Client: The target is a Trm112 family protein: MREGFRIKRKLMDILACPIDKYYPLELHVFEEKEEIVEGLIVCPKCLRWYPIRDEIPEMLPDELREEKDDLPFLEKWKDRIPKKILLEGKPFNLRKKAET

The starting nanobody is: QVQLQESGGGLVQPGGSLRLSCAASGFTPEFLIMGWFRQAPGKEREFVAASIPKAGLANYADSVKGRFTISTDNAKNTVYLQMNSLNSGDTAVYYCAASTFLTRRYYSAEMYQYWGQGTQVTVSS

Structure prediction before any mutation:
Amino acid sequence: MREGFRIKRKLMDILACPIDKYYPLELHVFEEKEEIVEGLIVCPKCLRWYPIRDEIPEMLPDELREEKDDLPFLEKWKDRIPKKILLEGKPFNLRKKAET
Amino acid sequence: QVQLQESGGGLVQPGGSLRLSCAASGFTPEFLIMGWFRQAPGKEREFVAASIPKAGLANYADSVKGRFTISTDNAKNTVYLQMNSLNSGDTAVYYCAASTFLTRRYYSAEMYQYWGQGTQVTVSS
Repeated sequence: MREGFRIKRKLMDILACPIDKYYPLELHVFEEKEEIVEGLIVCPKCLRWYPIRDEIPEMLPDELREEKDDLPFLEKWKDRIPKKILLEGKPFNLRKKAET
Repeated sequence: QVQLQESGGGLVQPGGSLRLSCAASGFTPEFLIMGWFRQAPGKEREFVAASIPKAGLANYADSVKGRFTISTDNAKNTVYLQMNSLNSGDTAVYYCAASTFLTRRYYSAEMYQYWGQGTQVTVSS
């Protein structure tokens, strides 16, 4: 079952980076219906990014992030994601592909 | 040090109600999720309910949906679990938990960094 804490724009008023506690975070919306379906939350201080998948934000520490899930997300939305995040984002980014 | 302390447990008849409280004390980080888990004798700890306190969002295990309500008092750093229509399957030690992460896996105990010591709820028939 895909239930979870669905993100709303007002939630951004209270979210800080779970790693460095920076606030406010940047929200990038890729797909929206009644709720934000797909998107990206960015900490402008440390450049960590956090996906929103199926209306649910995943704001996890690096050790719980998985490259096999994160890289396909960046590839799927690469035309919408800021270049700085694609190249320098943490914990995973597309720098190797950009250099190739 | 952050400490979570549950209270409000006890003995109750089937169909009865209890309200659990969980207070956070010490130098608290910003909790994004607060949750309740329970563990009956001989069973693994199971998810009961979770919320994002500052947003008023909540999720429940199917076994308690409609009977239990999680709520918060942000001014007191306190989370509550209102338990109605209790039955013998609800007998367990109830644990308060908190996480500084936001995740789809809020039902998984490993996502929570802070735990209370538990309060016993017994539903006697």

Consultant: Every structure and binding effect discussed here is computed rather than measured.

Client: In the binder, E30 grazes target I14, T100 grazes target P18, F101 rests on target P18, L60 and P61, and A109 has no steady contact. What does E30->D/T100->E/F101->Y/A109->P do to the interaction?

Consultant: It greatly tightens the predicted interaction, giving the best design so far. E100 forms a salt bridge with target K21, Y101 keeps target P18 and P61, and D30 and P109 make no lasting contact. The charge pair plausibly helps, but no replacement is isolated.

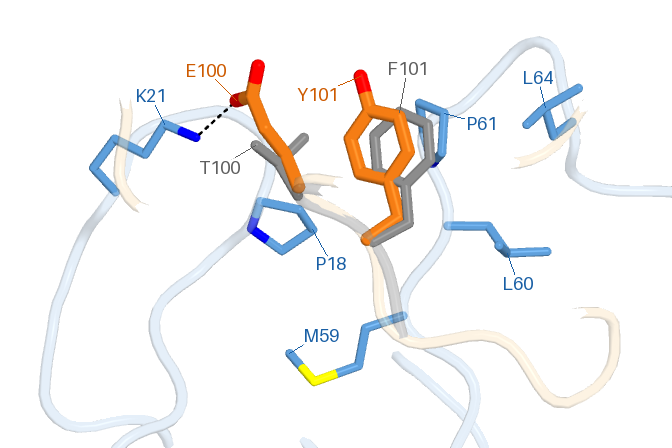
F101->Y and T100->E near target P18, K21 and P61, with old side chains gray, new ones orange and target residues blue. The close-ups each come from a single predicted structure, whose polar contacts are dashed; the discussion ignores those that don't recur across predictions.

Client: Binder M111 lies against target L64. True or false: M111->L would favor binding.

Consultant: False; predicted binding falls sharply. L111 only brushes target L60, suggesting that branched leucine lacks methionine's reach.

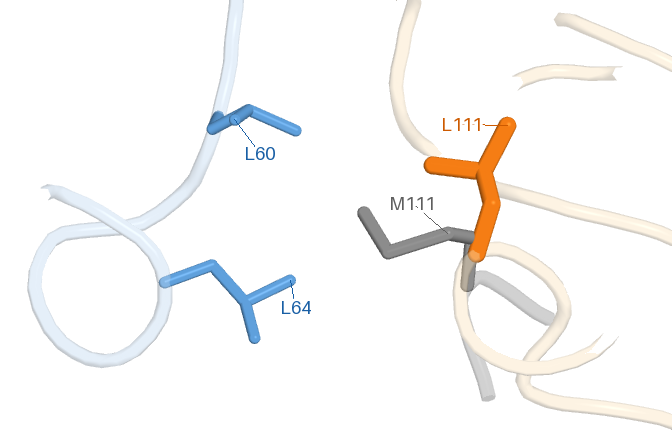
M111->L beside target L60 and L64.

Client: Binder A50 just reaches target F5. Is A50->F better, worse or a tie?

Consultant: Worse, by prediction. F50 settles against target F5, but binder I33, N59 and L102 lose it. The added ring probably displaces neighbors that already hold that residue.

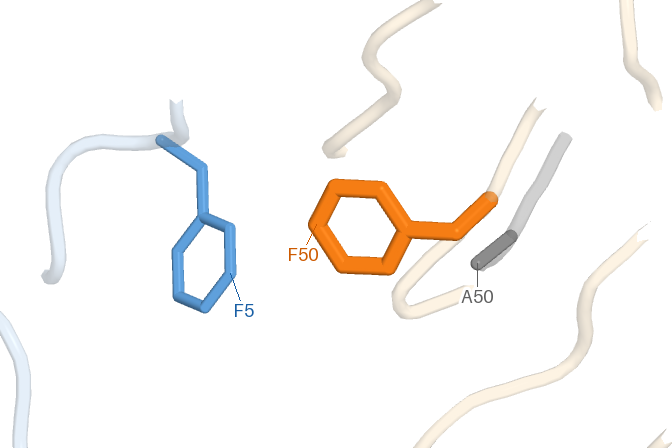
A50->F beside target F5.

Client: Binder S51 grazes target F5, Y101 covers target P18 and P61, and T103 skims target F5, E58 and L60. Does binding drop with S51->L/Y101->I/T103->Q?

Consultant: Yes, predicted binding drops steeply. No reliable pose emerges, so contacts cannot explain why.

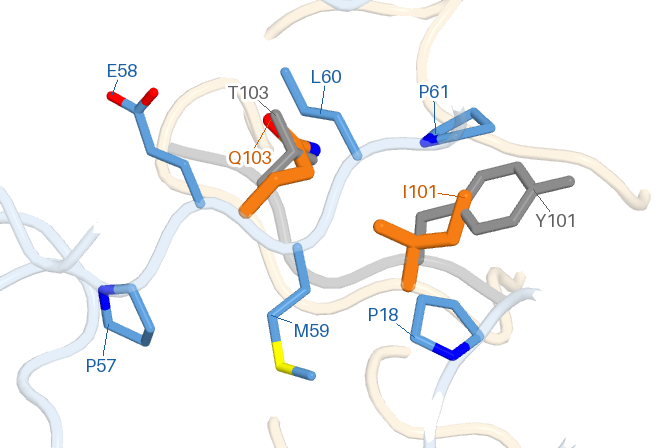
Y101->I and T103->Q with target P18, E58, L60 and P61.

Client: Binder K54 leans on target I14, while binder P29 and F31 have no steady contact. What happens with P29->F/F31->L/K54->R?

Consultant: Predicted binding improves, and all three are carried forward. R54 still meets target I14, while F29 and L31 find no partner, leaving the gain unexplained.

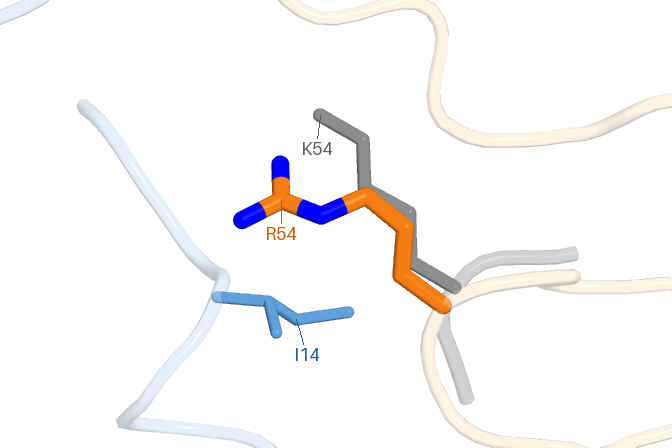
K54->R beside target I14.

Client: Binder L102 nestles among target L15, P57 and M59, sharing a backbone hydrogen bond with M59. What does L102->I do to the interaction?

Consultant: It loosens the modelled interaction. The backbone bond survives, but the packing goes. Isoleucine branches nearer the backbone and likely fits this hydrophobic patch less well.

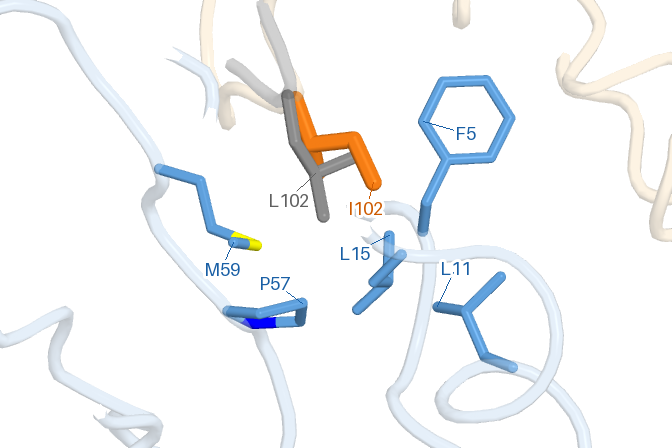
L102->I among target L15, P57 and M59.

Client: Binder R54 contacts target I14, Y101 covers target P18 and P61, and Q113 has no steady partner. True or false: R54->N/Y101->T/Q113->K would favor binding.

Consultant: False; it is expected to disfavor binding strongly. N54 keeps target I14, K113 stays unengaged, and T101 trades both prolines for target L60. Aromatic rings stack well on proline, so losing one may contribute.

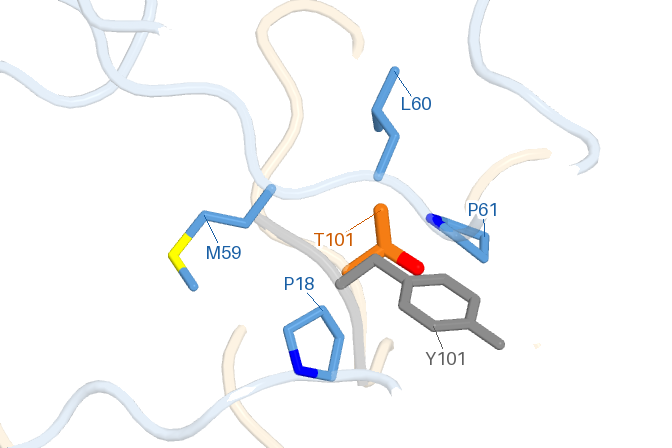
Y101->T near target P18, L60 and P61.

Client: Binder I33 sits against target F5. How would you tag I33->W: better, worse or tie?

Consultant: Far worse, as computed. W33 retains target F5, but binder N59 and Y106 lose it, and binder Y101 leaves target P18. Tryptophan seems too bulky for this cluster.

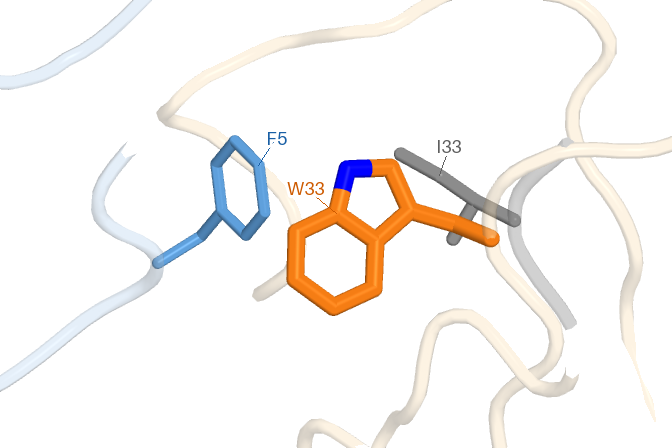
I33->W beside target F5.

Client: Binder I33 contacts target F5, A50 grazes it, and Y101 covers target P18 and P61. Does binding drop with I33->L/A50->P/Y101->P?

Consultant: Yes, the predicted drop is large, and this candidate has no dependable pose. The prolines may distort the binder's backbone, though that is conjecture.

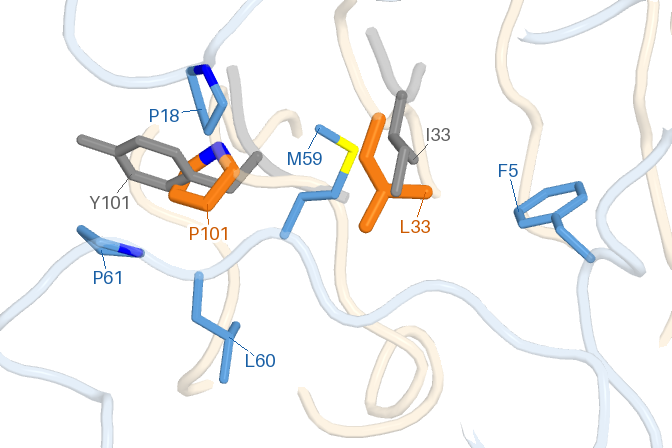
Y101->P and I33->L with target F5, P18 and P61.

Client: Binder Y106 lies over target G4 and F5. What happens with Y106->S?

Consultant: Predicted binding is roughly unchanged, so tyrosine stays. S106 hydrogen-bonds to the backbone of target E3, and binder Y107 also engages E3, perhaps offsetting the lost packing.

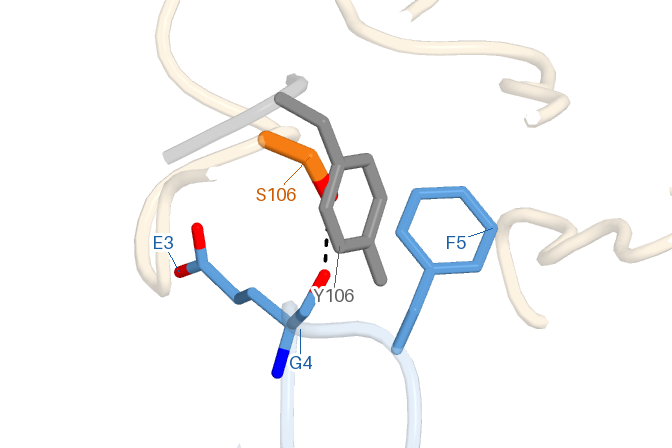
Y106->S near target E3, G4 and F5.

Client: Binder I52, L57 and N59 surround target F5, and N59 hydrogen-bonds to the backbone of target G4. What does I52->V/L57->I/N59->S do to the interaction?

Consultant: It loosens the computed interaction considerably. V52 and I57 keep target F5, but S59 makes only glancing contacts, and binder E100 loses its salt bridge. Serine may be too short for the G4 bond, though the blame cannot be separated.

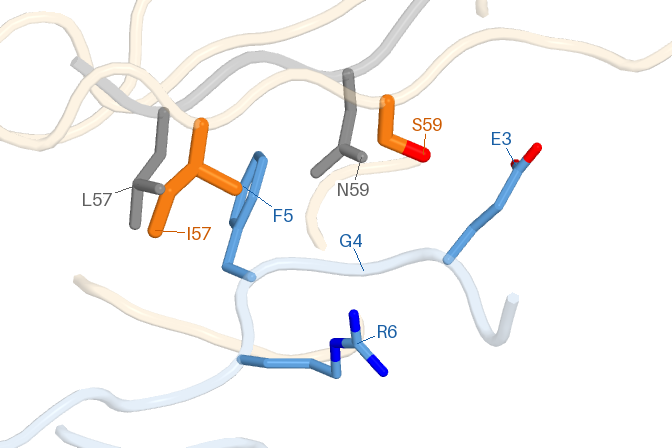
N59->S and L57->I near target E3, G4 and F5.

Client: Binder Y106 rests on target G4 and F5. True or false: Y106->F would favor binding.

Consultant: False; predicted binding weakens. F106 keeps both contacts, but binder N59 loses its bond to target G4. Since serine is tolerated, a hydroxyl may matter more here than a ring.

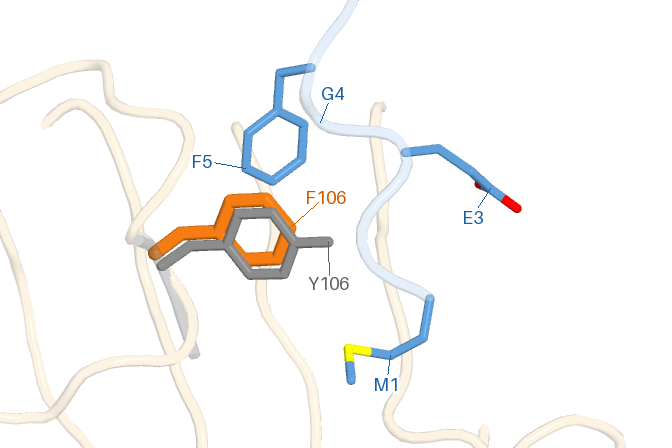
Y106->F near target G4 and F5.

Client: Binder S99 has no steady target contact. Is S99->T better, worse or a tie?

Consultant: Better in the predictions, making this the best design so far. T99 has no steady contact either, but binder F47 and Y107 now meet target M1. The extra methyl may act indirectly by settling the CDR3 loop.

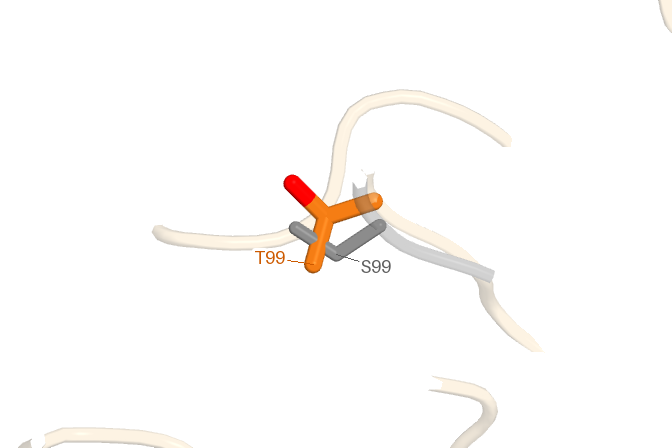
S99->T, with no target residue close enough to draw.

Client: Binder F29 has no steady contact, S51 grazes target F5, and A55 skims target L11 and I14. Binder N59 touches target R2 and F5 and bonds to G4. Does binding drop with F29->L/S51->P/A55->M/N59->T?

Consultant: Yes, modelled binding drops heavily, and the pose shifts. L29, P51 and T59 hold nothing, M55 brushes target E3 and G4, and binder P53 takes over target F5 from binder I52. A reshaped CDR2 loop may be responsible.

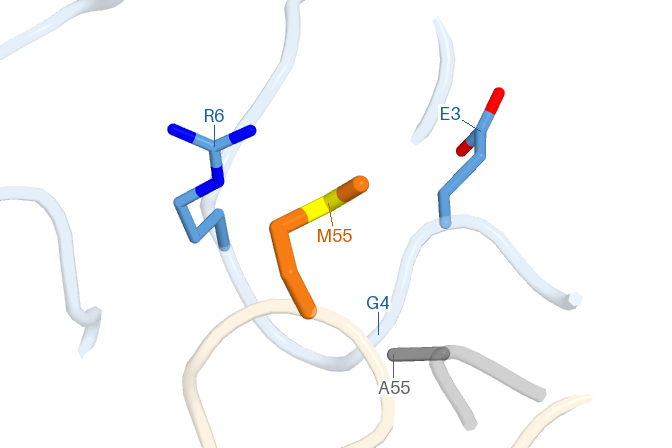
A55->M near target E3, G4 and R6, with the old binder laid onto the new pose.

Client: Binder R54 leans on target I14. What happens with R54->F?

Consultant: Predicted binding gets much weaker. F54 keeps target I14, but binder F47 loses target M1 and binder Y106 loses target R2. The cost may come from disturbing those other contacts.

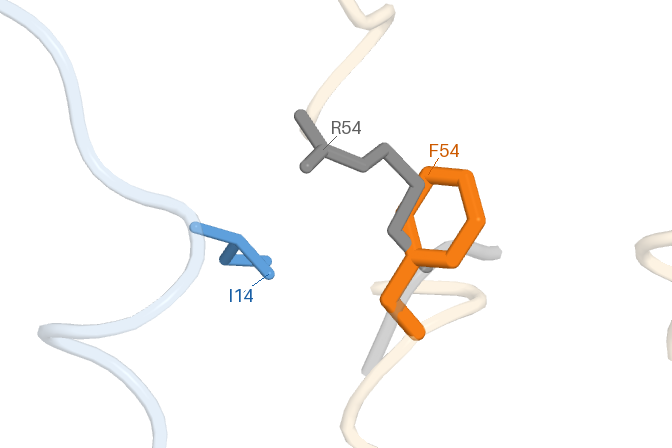
R54->F beside target I14.

Client: Binder A58 grazes target F5, and Y101 covers target P18 and P61. Binder R104 forms a salt bridge with target E3, bonds to the backbones of target G4 and R53, and lies along target I56 and E58. What does A58->G/Y101->S/R104->P do to the interaction?

Consultant: It greatly loosens the predicted interaction. G58 and S101 touch only lightly, and P104 keeps just the packing. Proline has neither a charge nor a backbone NH to donate, which probably contributes.

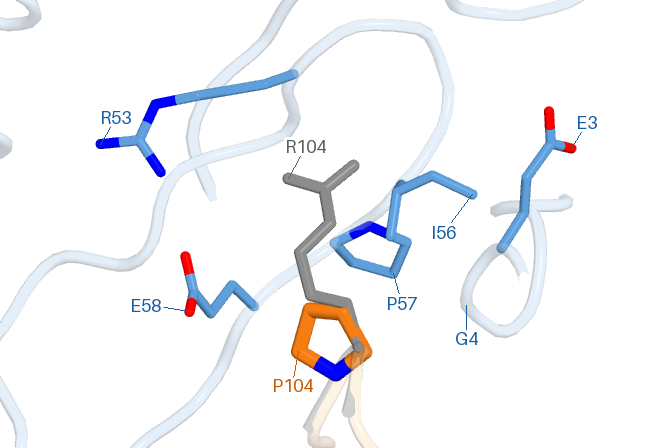
R104->P among target E3, G4, R53, I56 and E58.

Client: Binder A50 just reaches target F5. True or false: A50->G would favor binding.

Consultant: False; computed binding is about the same, so alanine stays. G50 still grazes target F5, though contacts with target M1 lapse. Either small residue seems to fit.

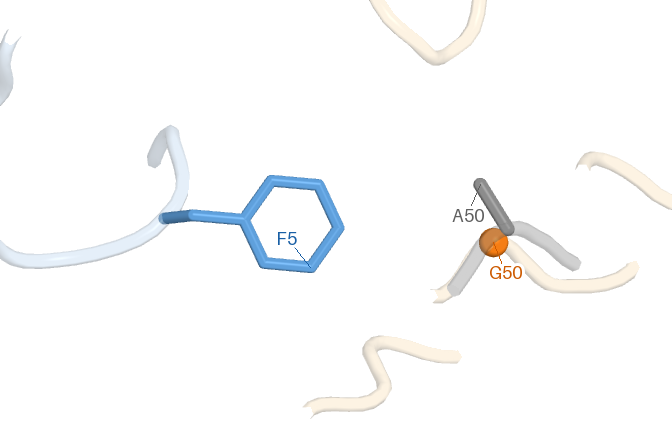
A50->G beside target F5.

Client: Binder F29 has no steady partner, R54 touches target I14, and E100 pairs with target K21. Is F29->S/R54->K/E100->T better, worse or a tie?

Consultant: Far worse, by prediction. S29 stays unengaged and K54 keeps target I14, but T100 only grazes target P18, which binder Y101 loses. The missing salt bridge is a likely cause, though it is not isolated.

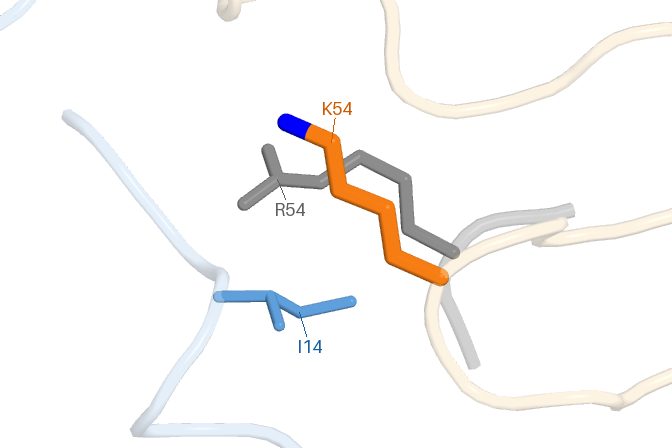
R54->K beside target I14.

Client: Binder Y107 rests on target M1 and hydrogen-bonds to target E3. Does binding drop with Y107->F?

Consultant: Yes, it is predicted to drop. F107 keeps target M1 but loses the hydrogen bond, pointing to a useful role for the hydroxyl.

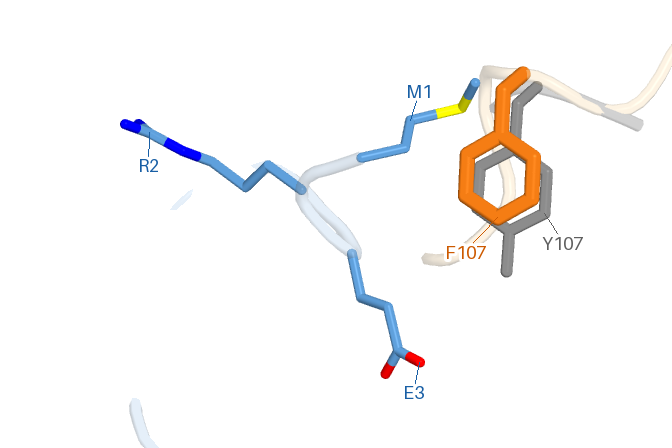
Y107->F near target M1, R2 and E3.

Client: Which candidate is best overall?

Consultant: The one carrying P29->F/E30->D/F31->L/K54->R/S99->T/T100->E/F101->Y/A109->P. It is predicted to bind far better than the start, with a confidently modelled interface. Its sequence is: QVQLQESGGGLVQPGGSLRLSCAASGFTFDLLIMGWFRQAPGKEREFVAASIPRAGLANYADSVKGRFTISTDNAKNTVYLQMNSLNSGDTAVYYCAATEYLTRRYYSPEMYQYWGQGTQVTVSS

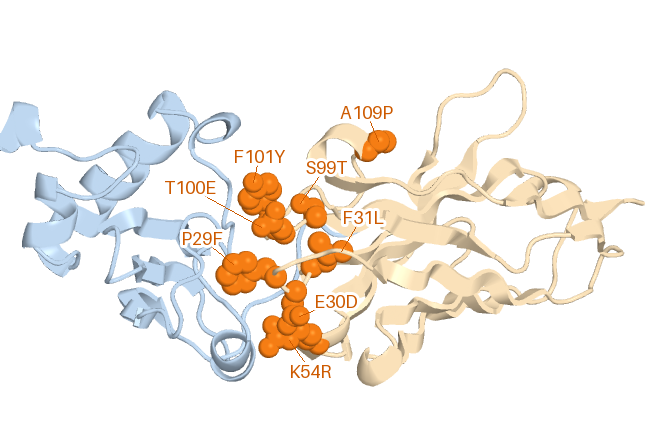
The final complex, with the target pale blue, the binder pale orange and side chains that differ from the start as orange spheres.

Client: What does this target want from a binder?

Consultant: The predictions favor enclosing target F5 with binder I33, I52, L57 and N59, with a small residue at binder position 50. In CDR3, they favor leucine at 102 for target L15, P57 and M59, methionine over leucine at 111, and hydroxyl-bearing side chains at 106 and 107 for the target's N-terminal stretch.

Grouped replacements suggest, less firmly, an acid at binder 100 for target K21, an aromatic ring at 101 for target P18 and P61, and arginine at 104 for target E3 and nearby backbone. At binder 54, beside target I14, arginine is favored over phenylalanine. The predictions argue against bulky rings at binder 33 or 50 and, more tentatively, against prolines at 50, 51, 101 or 104.